The binder covered a surface of a type 1 glutamine amidotransferase domain-containing protein from Streptomyces seoulensis, made up of the target's first strand, the loops at either end of it and the neighbouring helices. All structures and binding outcomes described here were computed, and none was measured.

Target sequence: MYDAICIPGGHAPMEDLAYDPDLGRILAEADALKKTIAPVCHGPAGLLSANLPGGRRLFEGRTLAAFSNEEEKLNGTAEYAPWLLQNMLTARGGKVDDVKAWAPHVIEDGNLLSGQNPASAGPLAEKVVFVLNSR

Starting binder, a 75-residue minibinder: MKKVLIIPGDLVVKNKKGGLSFDGDPDDPEALKENIKRTEKFLKENEDKLSESEKKMIEVLLKAMKKGKVFAPPQ

The two are predicted to dock like this:
């Protein structure tokens, strides 16, 4: 049994992790047990795999950080993507809270810890370690 | 010891039966040493394939493992 699930992002989470039934099961089980879930950058795309009873997303109604539309535009990928991460999470009921592109930004909403971009990855991981060792 | 699962985005191998593979007792010092070695090897072998966010997160968790604060087997 894991105490935390970290999704550090990478090059293809929107293709590989967003519609992965095994990841969805792992995240839903972790959330039901109030285990820490910590995606960063594009890693929040993995949350799209987790469905709760009644068809709700794990992140519905929750505040989180994710790679922003501004960052996708600055990265040169926004015009060619079939969907934007911030828009998809928002459309599915997530309260995506973003800051200036590339600035560190970490959000804690219960057991969901999240980071906006690569500059947020270290601070997010430090927060995970802190939370796991605070008892 | 607290167990952390790391799911790298584009390095997740298709080991989907039963989820991701995890070995060893987190309270066994030899299992911890082995996971530190595997994590260091994973970082070195995948340095040019890993994103900045993947590297930064794994590096923090590796340091925490070396301090005995978490047990984070790589994938």
């Amino acid at each position: 049994m894991y105490d935390a699930i970290c999704i550090p992002g990478g090059h293809a989470p929107m293709e590989d992790l967003a519609y992965d039934p095994d990841l969805g099961r792992i995240l839903a089980e972790a959330d039901a047990l109030k285990k820490t879930i910590a995606p960063v950058c594009h890693g929040p795309a993995g949350l799209l795999s987790a469905n709760l009873p009644g068809g709700r997303r794990l992140f519905e109604g929750r505040t989180l950080a994710a790679f922003s539309n501004e960052e996708e535009k600055l990265n040169g990928t926004a015009e060619y993507a079939p969907w934007l991460l911030q828009n998809m999470l928002t459309a599915r009921g997530g309260k995506v809270d973003d800051v200036k592109a590339w600035a560190p930004h970490v959000i804690e909403d219960g057991n969901l810890l999240s980071g906006q971009n690569p500059a947020s990855a270290g601070p997010l991981a430090e927060k995970v370690v802190f939370v796991l060792n605070s008892r | 010891m607290k167990k952390v699962l790391i799911i790298p985005g584009d390095l997740v191998v298709k080991n989907k039966k039963g989820g991701l593979s995890f070995d060893g007792d987190p309270d066994d010092p030899e299992a911890l040493k082995e996971n530190i070695k595997r994590t260091e090897k994973f970082l070195k072998e995948n340095e040019d394939k890993l994103s900045e966010s993947e590297k930064k997160m794994i590096e923090v968790l590796l340091k925490a493992m070396k301090k005995g604060k978490v047990f984070a087997p790589p994938q």

In the starting model, the binder's first strand paired with the target's backbone from D3 to C6. Its third helix ran from the target's P8 loop along the helix carrying P118 to V129. Each round tested a mutation in the parent, meaning the best design up to that point.

## Round 1: K3R

The binder's K3, in its first strand, packed against the target's Y2 and hydrogen-bonded through its backbone to D3 and A4. The sequence containing K3R was predicted to bind about as tightly as the parent, and was not kept. Arginine made the same contacts, probably because it is also long and positively charged, and the hydrogen bonds came from the main chain.

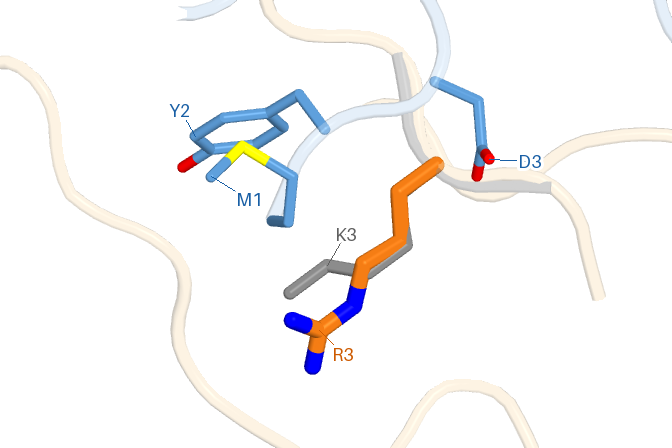
K3R beside the target's M1, Y2 and D3, with the old side chain gray, the new one orange and target residues blue. Only one of the repeated predictions is pictured each time, with dashes for its possible hydrogen bonds; only those that persist from model to model count as bonds in the text.

## Round 2: K17R

K17, in a binder loop, only grazed the target's D22. With K17R applied, predicted binding stayed roughly flat, and the parent stood. Arginine came no closer to a firm contact, so the nearby negative charge apparently went unused. Elsewhere, the binder's S53 traded its hydrogen bond to the target's P8 and its contact with P118 for packing on P8.

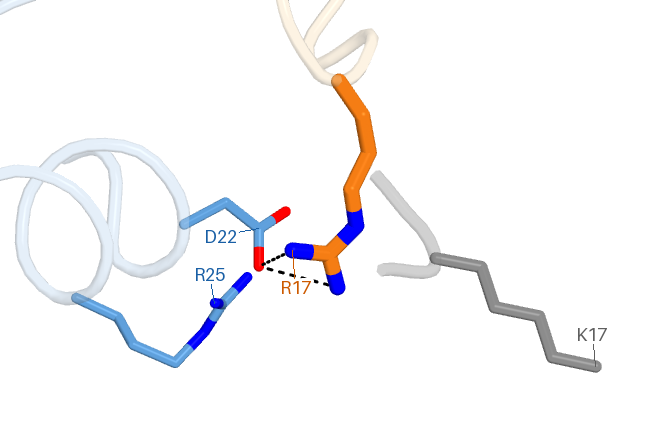
K17R near the target's D22 and R25, with the old binder laid onto the new pose.

## Round 3: P74I

P74, in the binder's second strand, had no lasting contact with the target. Variant P74I gave a predicted gain in affinity and became the parent. Isoleucine made no steady contact either, so the interface did not explain the gain. One possibility is a better-formed strand, since isoleucine suits that conformation and has the backbone NH that proline lacks.

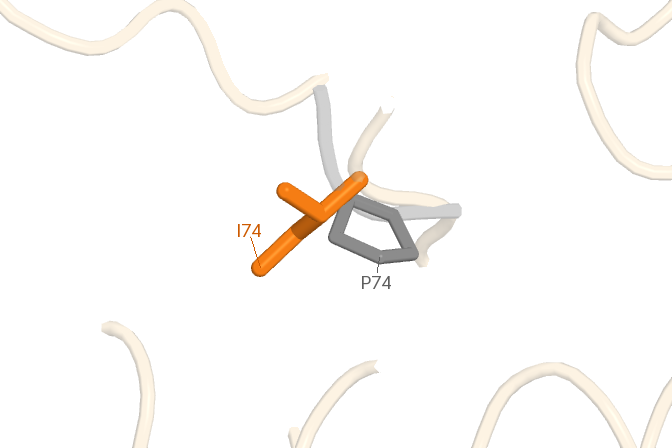
P74I, with no target residue close enough to be drawn.

## Round 4: L5F

The binder's L5 packed on the target's Y2 and I5 and paired with the backbone of A4 and C6. The sequence containing L5F bound with essentially unchanged tightness in the prediction and was set aside. Phenylalanine kept the pairing but lost the side-chain packing, while the binder's L20 picked up Y2. The preserved backbone bonds and this substitute contact may have covered the loss.

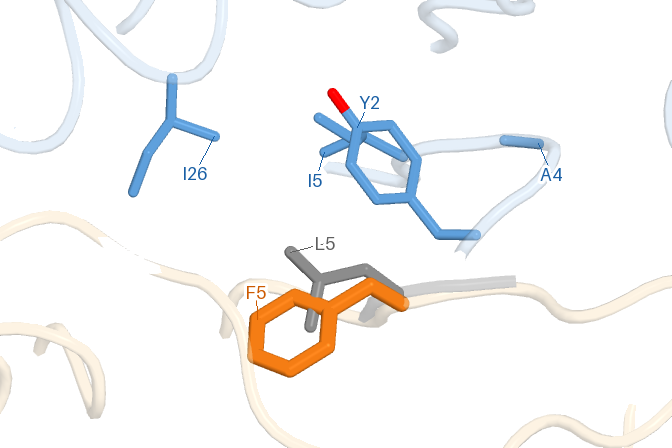
L5F among the target's Y2, A4, I5 and I26.

## Round 5: I6G

I6, in the binder's first strand, rested against the target's P8. When I6G was applied, predicted binding fell sharply, and the mutation was dropped. The variant could not be placed on the target with confidence, so its contacts were unknown. Glycine removes the hydrophobic side chain and makes the backbone more flexible, either of which could have undermined the paired strand.

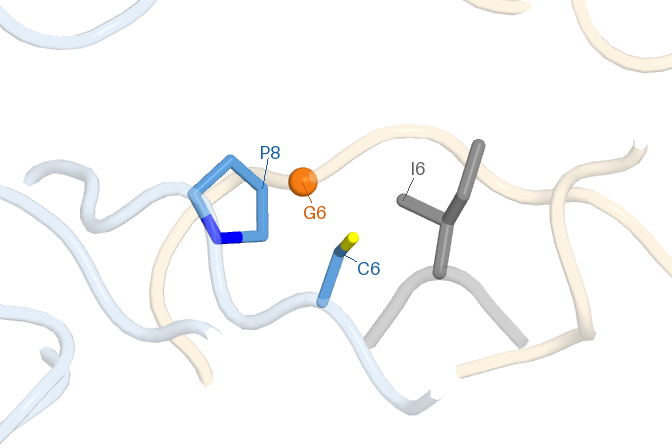
I6G near the target's C6 and P8, with the variant laid onto the earlier design's pose.

## Round 6: V12L

V12, in the binder's first helix, brushed the target's D20. Variant V12L came out level with the parent in predicted affinity and was not adopted. Leucine found no steady contact, suggesting that the original touch had contributed little.

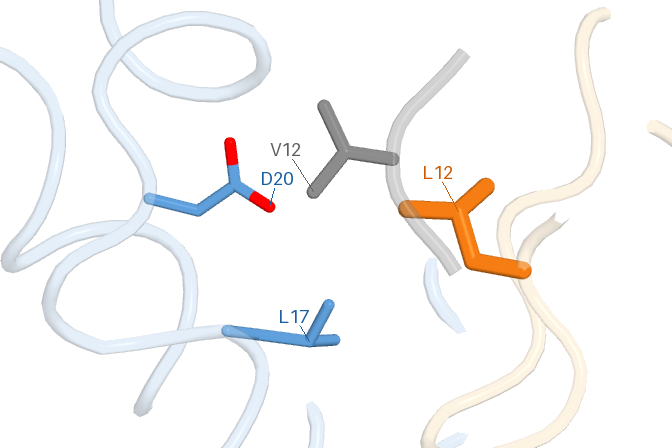
V12L near the target's L17 and D20, with the old binder laid onto the new pose.

## Round 7: F22P

The binder's loop residue F22 packed against the target's Y2. The sequence containing F22P was modelled to bind about as tightly as before, leaving the parent in place. Proline lost the aromatic contact, which seems to have been dispensable, perhaps because the binder's K3 and L5 also covered Y2.

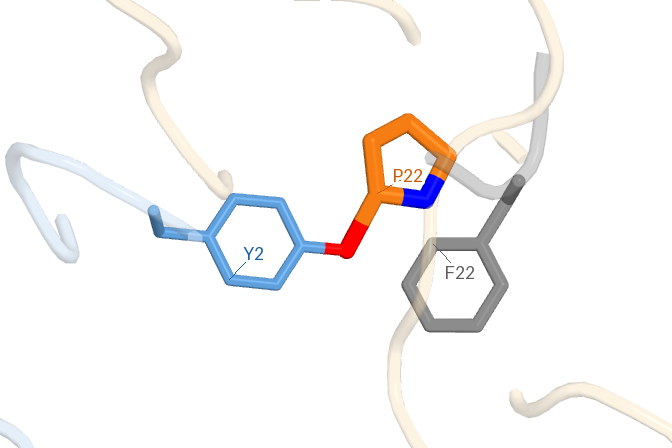
F22P beside the target's Y2.

## Round 8: V60S

V60, in the binder's third helix, sat against the target's G122, A125 and E126. With V60S, computed binding held about steady, and the parent was retained. The smaller, polar serine only skimmed those residues, and the binder's V4 lost the target's A4. New packing of the binder's L61 on A125 and S51 on H11 may have compensated.

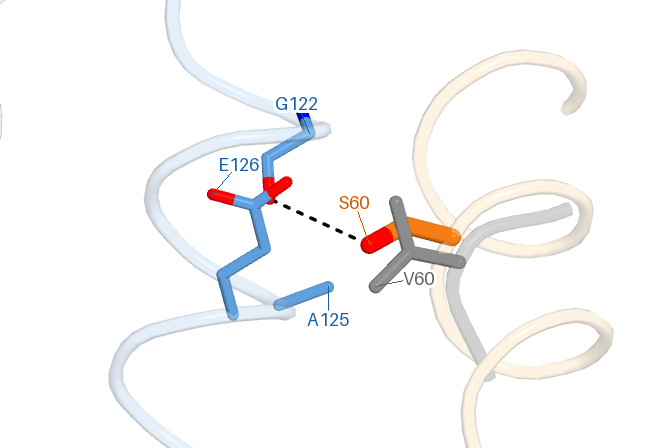
V60S facing the target's G122, A125 and E126.

## Round 9: V12N

V12N put a polar amide where the binder's valine had lightly touched the target's D20. The variant's predicted affinity was on a par with the parent's, and it was not kept. Asparagine could in principle hydrogen-bond to aspartate, but it made no stable contact. The binder's F22 also left the target's Y2, again at no evident cost.

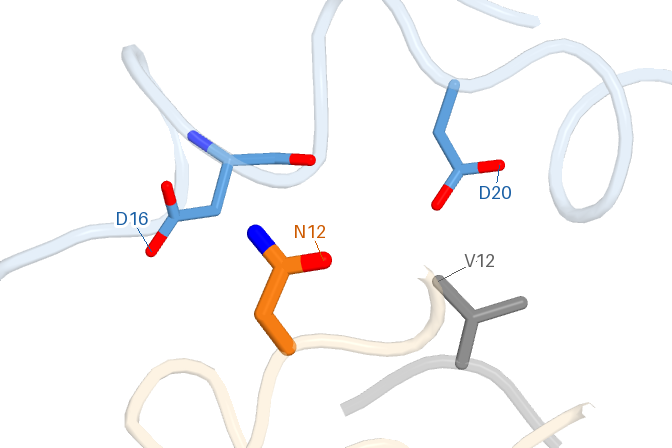
V12N near the target's D16 and D20, with the old binder laid onto the new pose.

## Round 10: I7L

The binder's I7 paired with the backbone of the target's C6 and packed on I5, L17 and L23. The sequence containing I7L was predicted to bind more loosely and was rejected. Leucine kept the pairing and I5, but touched the target's own I7 in place of L17 and L23. The binder's V4 also lost C6, and its E54 lost G10. Leucine branches farther from the backbone than isoleucine, which may have fitted this parent's hydrophobic contacts less well.

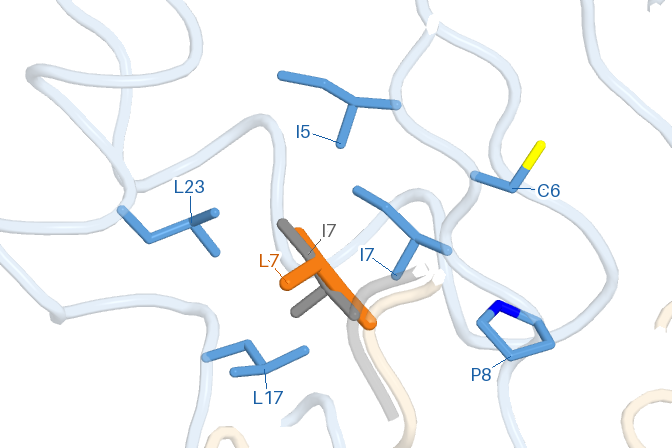
I7L among the target's I5, C6, I7, P8, L17 and L23.

## Round 11: V12S

V12S placed a small hydroxyl side chain at the binder position that grazed the target's D20. Applying it left predicted binding about flat, so the parent stayed. Serine had no steady contact. The binder's G9 gained a backbone bond to the target's A12 and S51 reached H11, while V4 and S53 lost contacts. With leucine, asparagine and serine all tolerated, position 12 appeared to matter little.

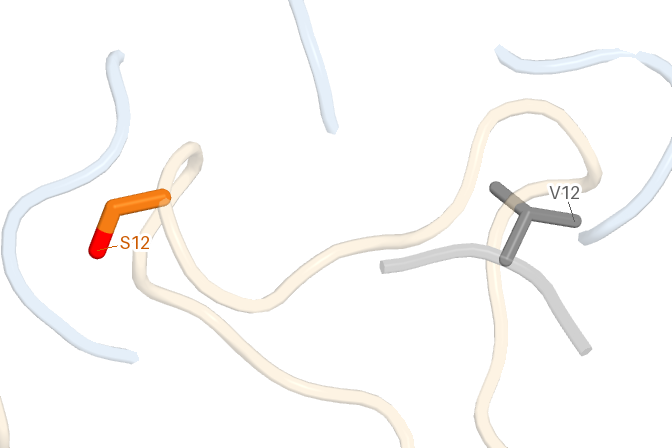
V12S, with the old binder laid onto the new pose and no target residue close enough to be drawn.

## Round 12: K49N

K49, in the binder's second helix, hydrogen-bonded through its backbone to the target's H11. Variant K49N matched the parent closely in computed affinity and was not carried forward. Asparagine kept the bond, as one would expect of a main-chain interaction, and the lysine's charge was apparently unnecessary.

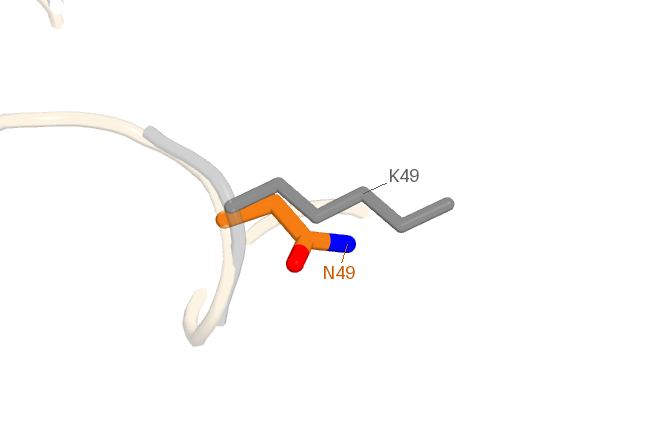
K49N, with no target residue near enough to be shown.

## Round 13: S53F

S53, early in the binder's third helix, hydrogen-bonded to the backbone of the target's P8 and packed on P118. The sequence containing S53F was predicted to bind far more loosely and was discarded. Phenylalanine packed on P8, G9, C41 and P118 but could not make the hydrogen bond. The binder's E52 lost P118 and F22 lost Y2, while K56 gained G122. Because the hydrogen bond had vanished harmlessly in rounds 2 and 11, crowding by the ring was the likelier cause.

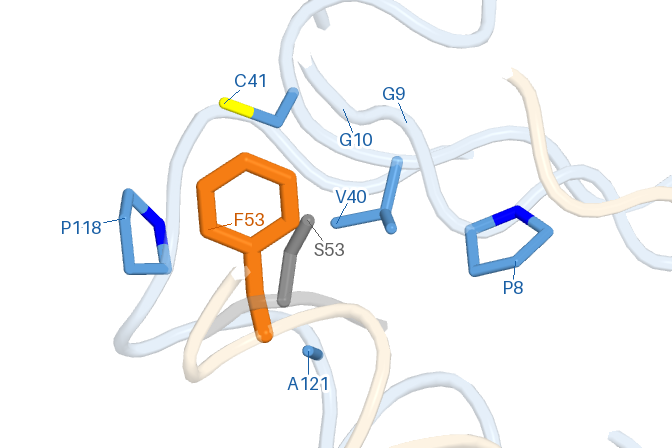
S53F among the target's P8, G9, G10, V40, C41, P118 and A121.

## Round 14: P73V

P73, in the binder's second strand, had no steady contact with the target. When P73V was applied, predicted binding went up, and this variant, which also carried P74I, became the parent. Valine packed on the target's Y2. The gain may have come from that hydrophobic contact, from replacing proline with a strand-favoring residue, or from both.

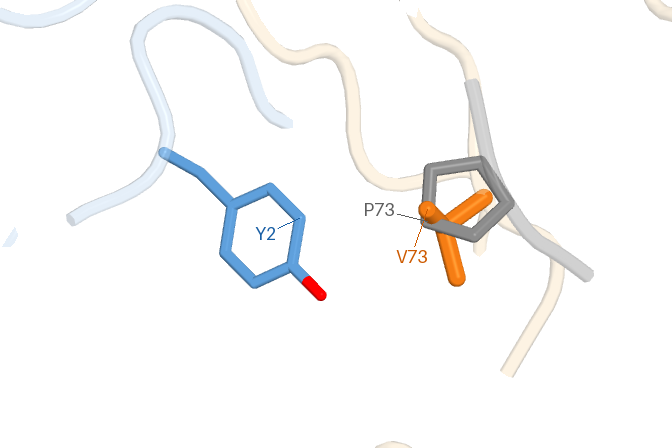
P73V beside the target's Y2.

## Round 15: V70Y

The binder's loop residue V70 packed on the target's V129. Variant V70Y showed a large predicted loss of affinity and was dropped. Tyrosine still touched V129, but the binder's neighbouring K69 lost both its packing there and its backbone hydrogen bond to N133. The bulky ring probably pushed the loop away from the target's helix.

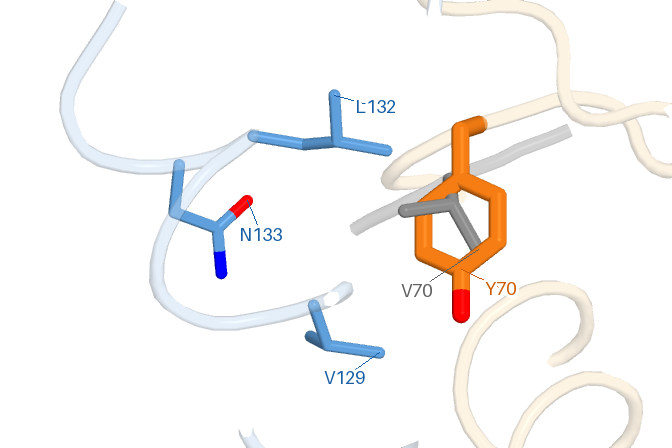
V70Y against the target's V129, L132 and N133.

## Round 16: E52I

E52, in the binder's third helix, lay against the target's P118. The sequence containing E52I was expected to bind with much the same tightness, and the parent was kept. Isoleucine also packed on P118, while the binder's S51 lost G10. The contact seemed to need only some side-chain carbon, with no clear preference for charge or hydrophobicity.

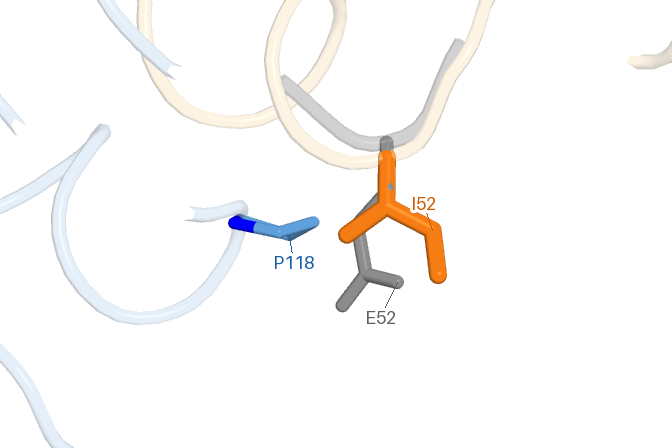
E52I against the target's P118.

## Round 17: I7L

I7L was tested again, now in the parent carrying P73V, where the binder's I7 paired with the target's C6 and packed only on I5. This time predicted binding stayed about flat, and the mutation was not adopted. Leucine kept both interactions, though the binder's D10 lost the target's H11. Unlike in round 10, isoleucine had no contact with L17 or L23 to give up, which may explain the different result.

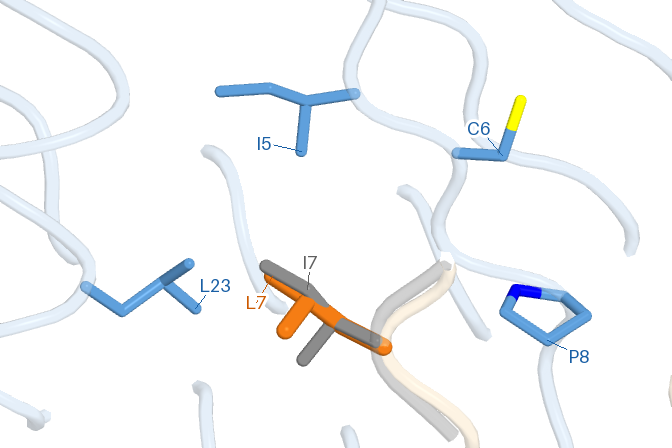
I7L among the target's I5, C6, P8 and L23.

## The resulting design

The best design carried P73V and P74I. It was predicted to bind far better than the starting binder, with a confidently modelled interface.

Final sequence: MKKVLIIPGDLVVKNKKGGLSFDGDPDDPEALKENIKRTEKFLKENEDKLSESEKKMIEVLLKAMKKGKVFAVIQ

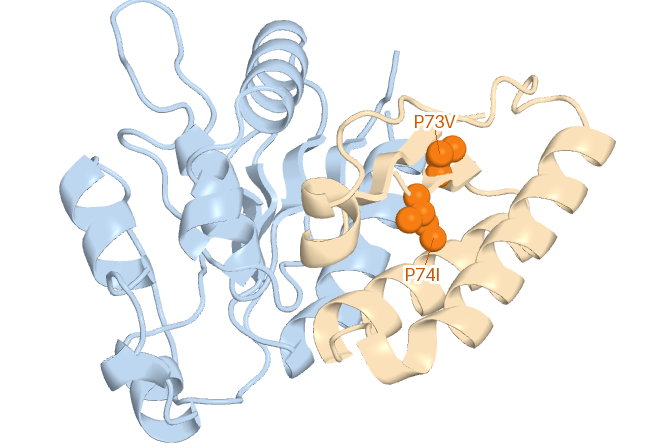
The whole final complex, with the target pale blue, the binder pale orange and the side chains that differ from the start as orange spheres.

## What the target wants

The predictions favored a binder strand, K3 to I7, paired with the target's D3 to C6. Position 6 called for a side chain such as isoleucine against the target's P8, and glycine there was very costly. Isoleucine was the safer choice at 7, where leucine was worse or level depending on the parent. In the second strand, valine at 73 and isoleucine at 74 were preferred to proline, although only V73 touched the target, at Y2.

The binder's third helix supplied the other main surface. E54 lay on the target's P8 and G10, M57 on C6, P8, V40 and L124, and L61 and A64 on A125 and V129, though none of these was tested. The models favored a small residue at binder position 53 and a compact hydrophobic one at 70, leaving K69 able to reach the target's V129 and N133. Aromatic rings at 53 and 70 were the clearest things to avoid, even though they touched the target. Binder positions 3, 5, 12, 17, 22, 49, 52 and 60 tolerated the mutations tried, without any predicted benefit.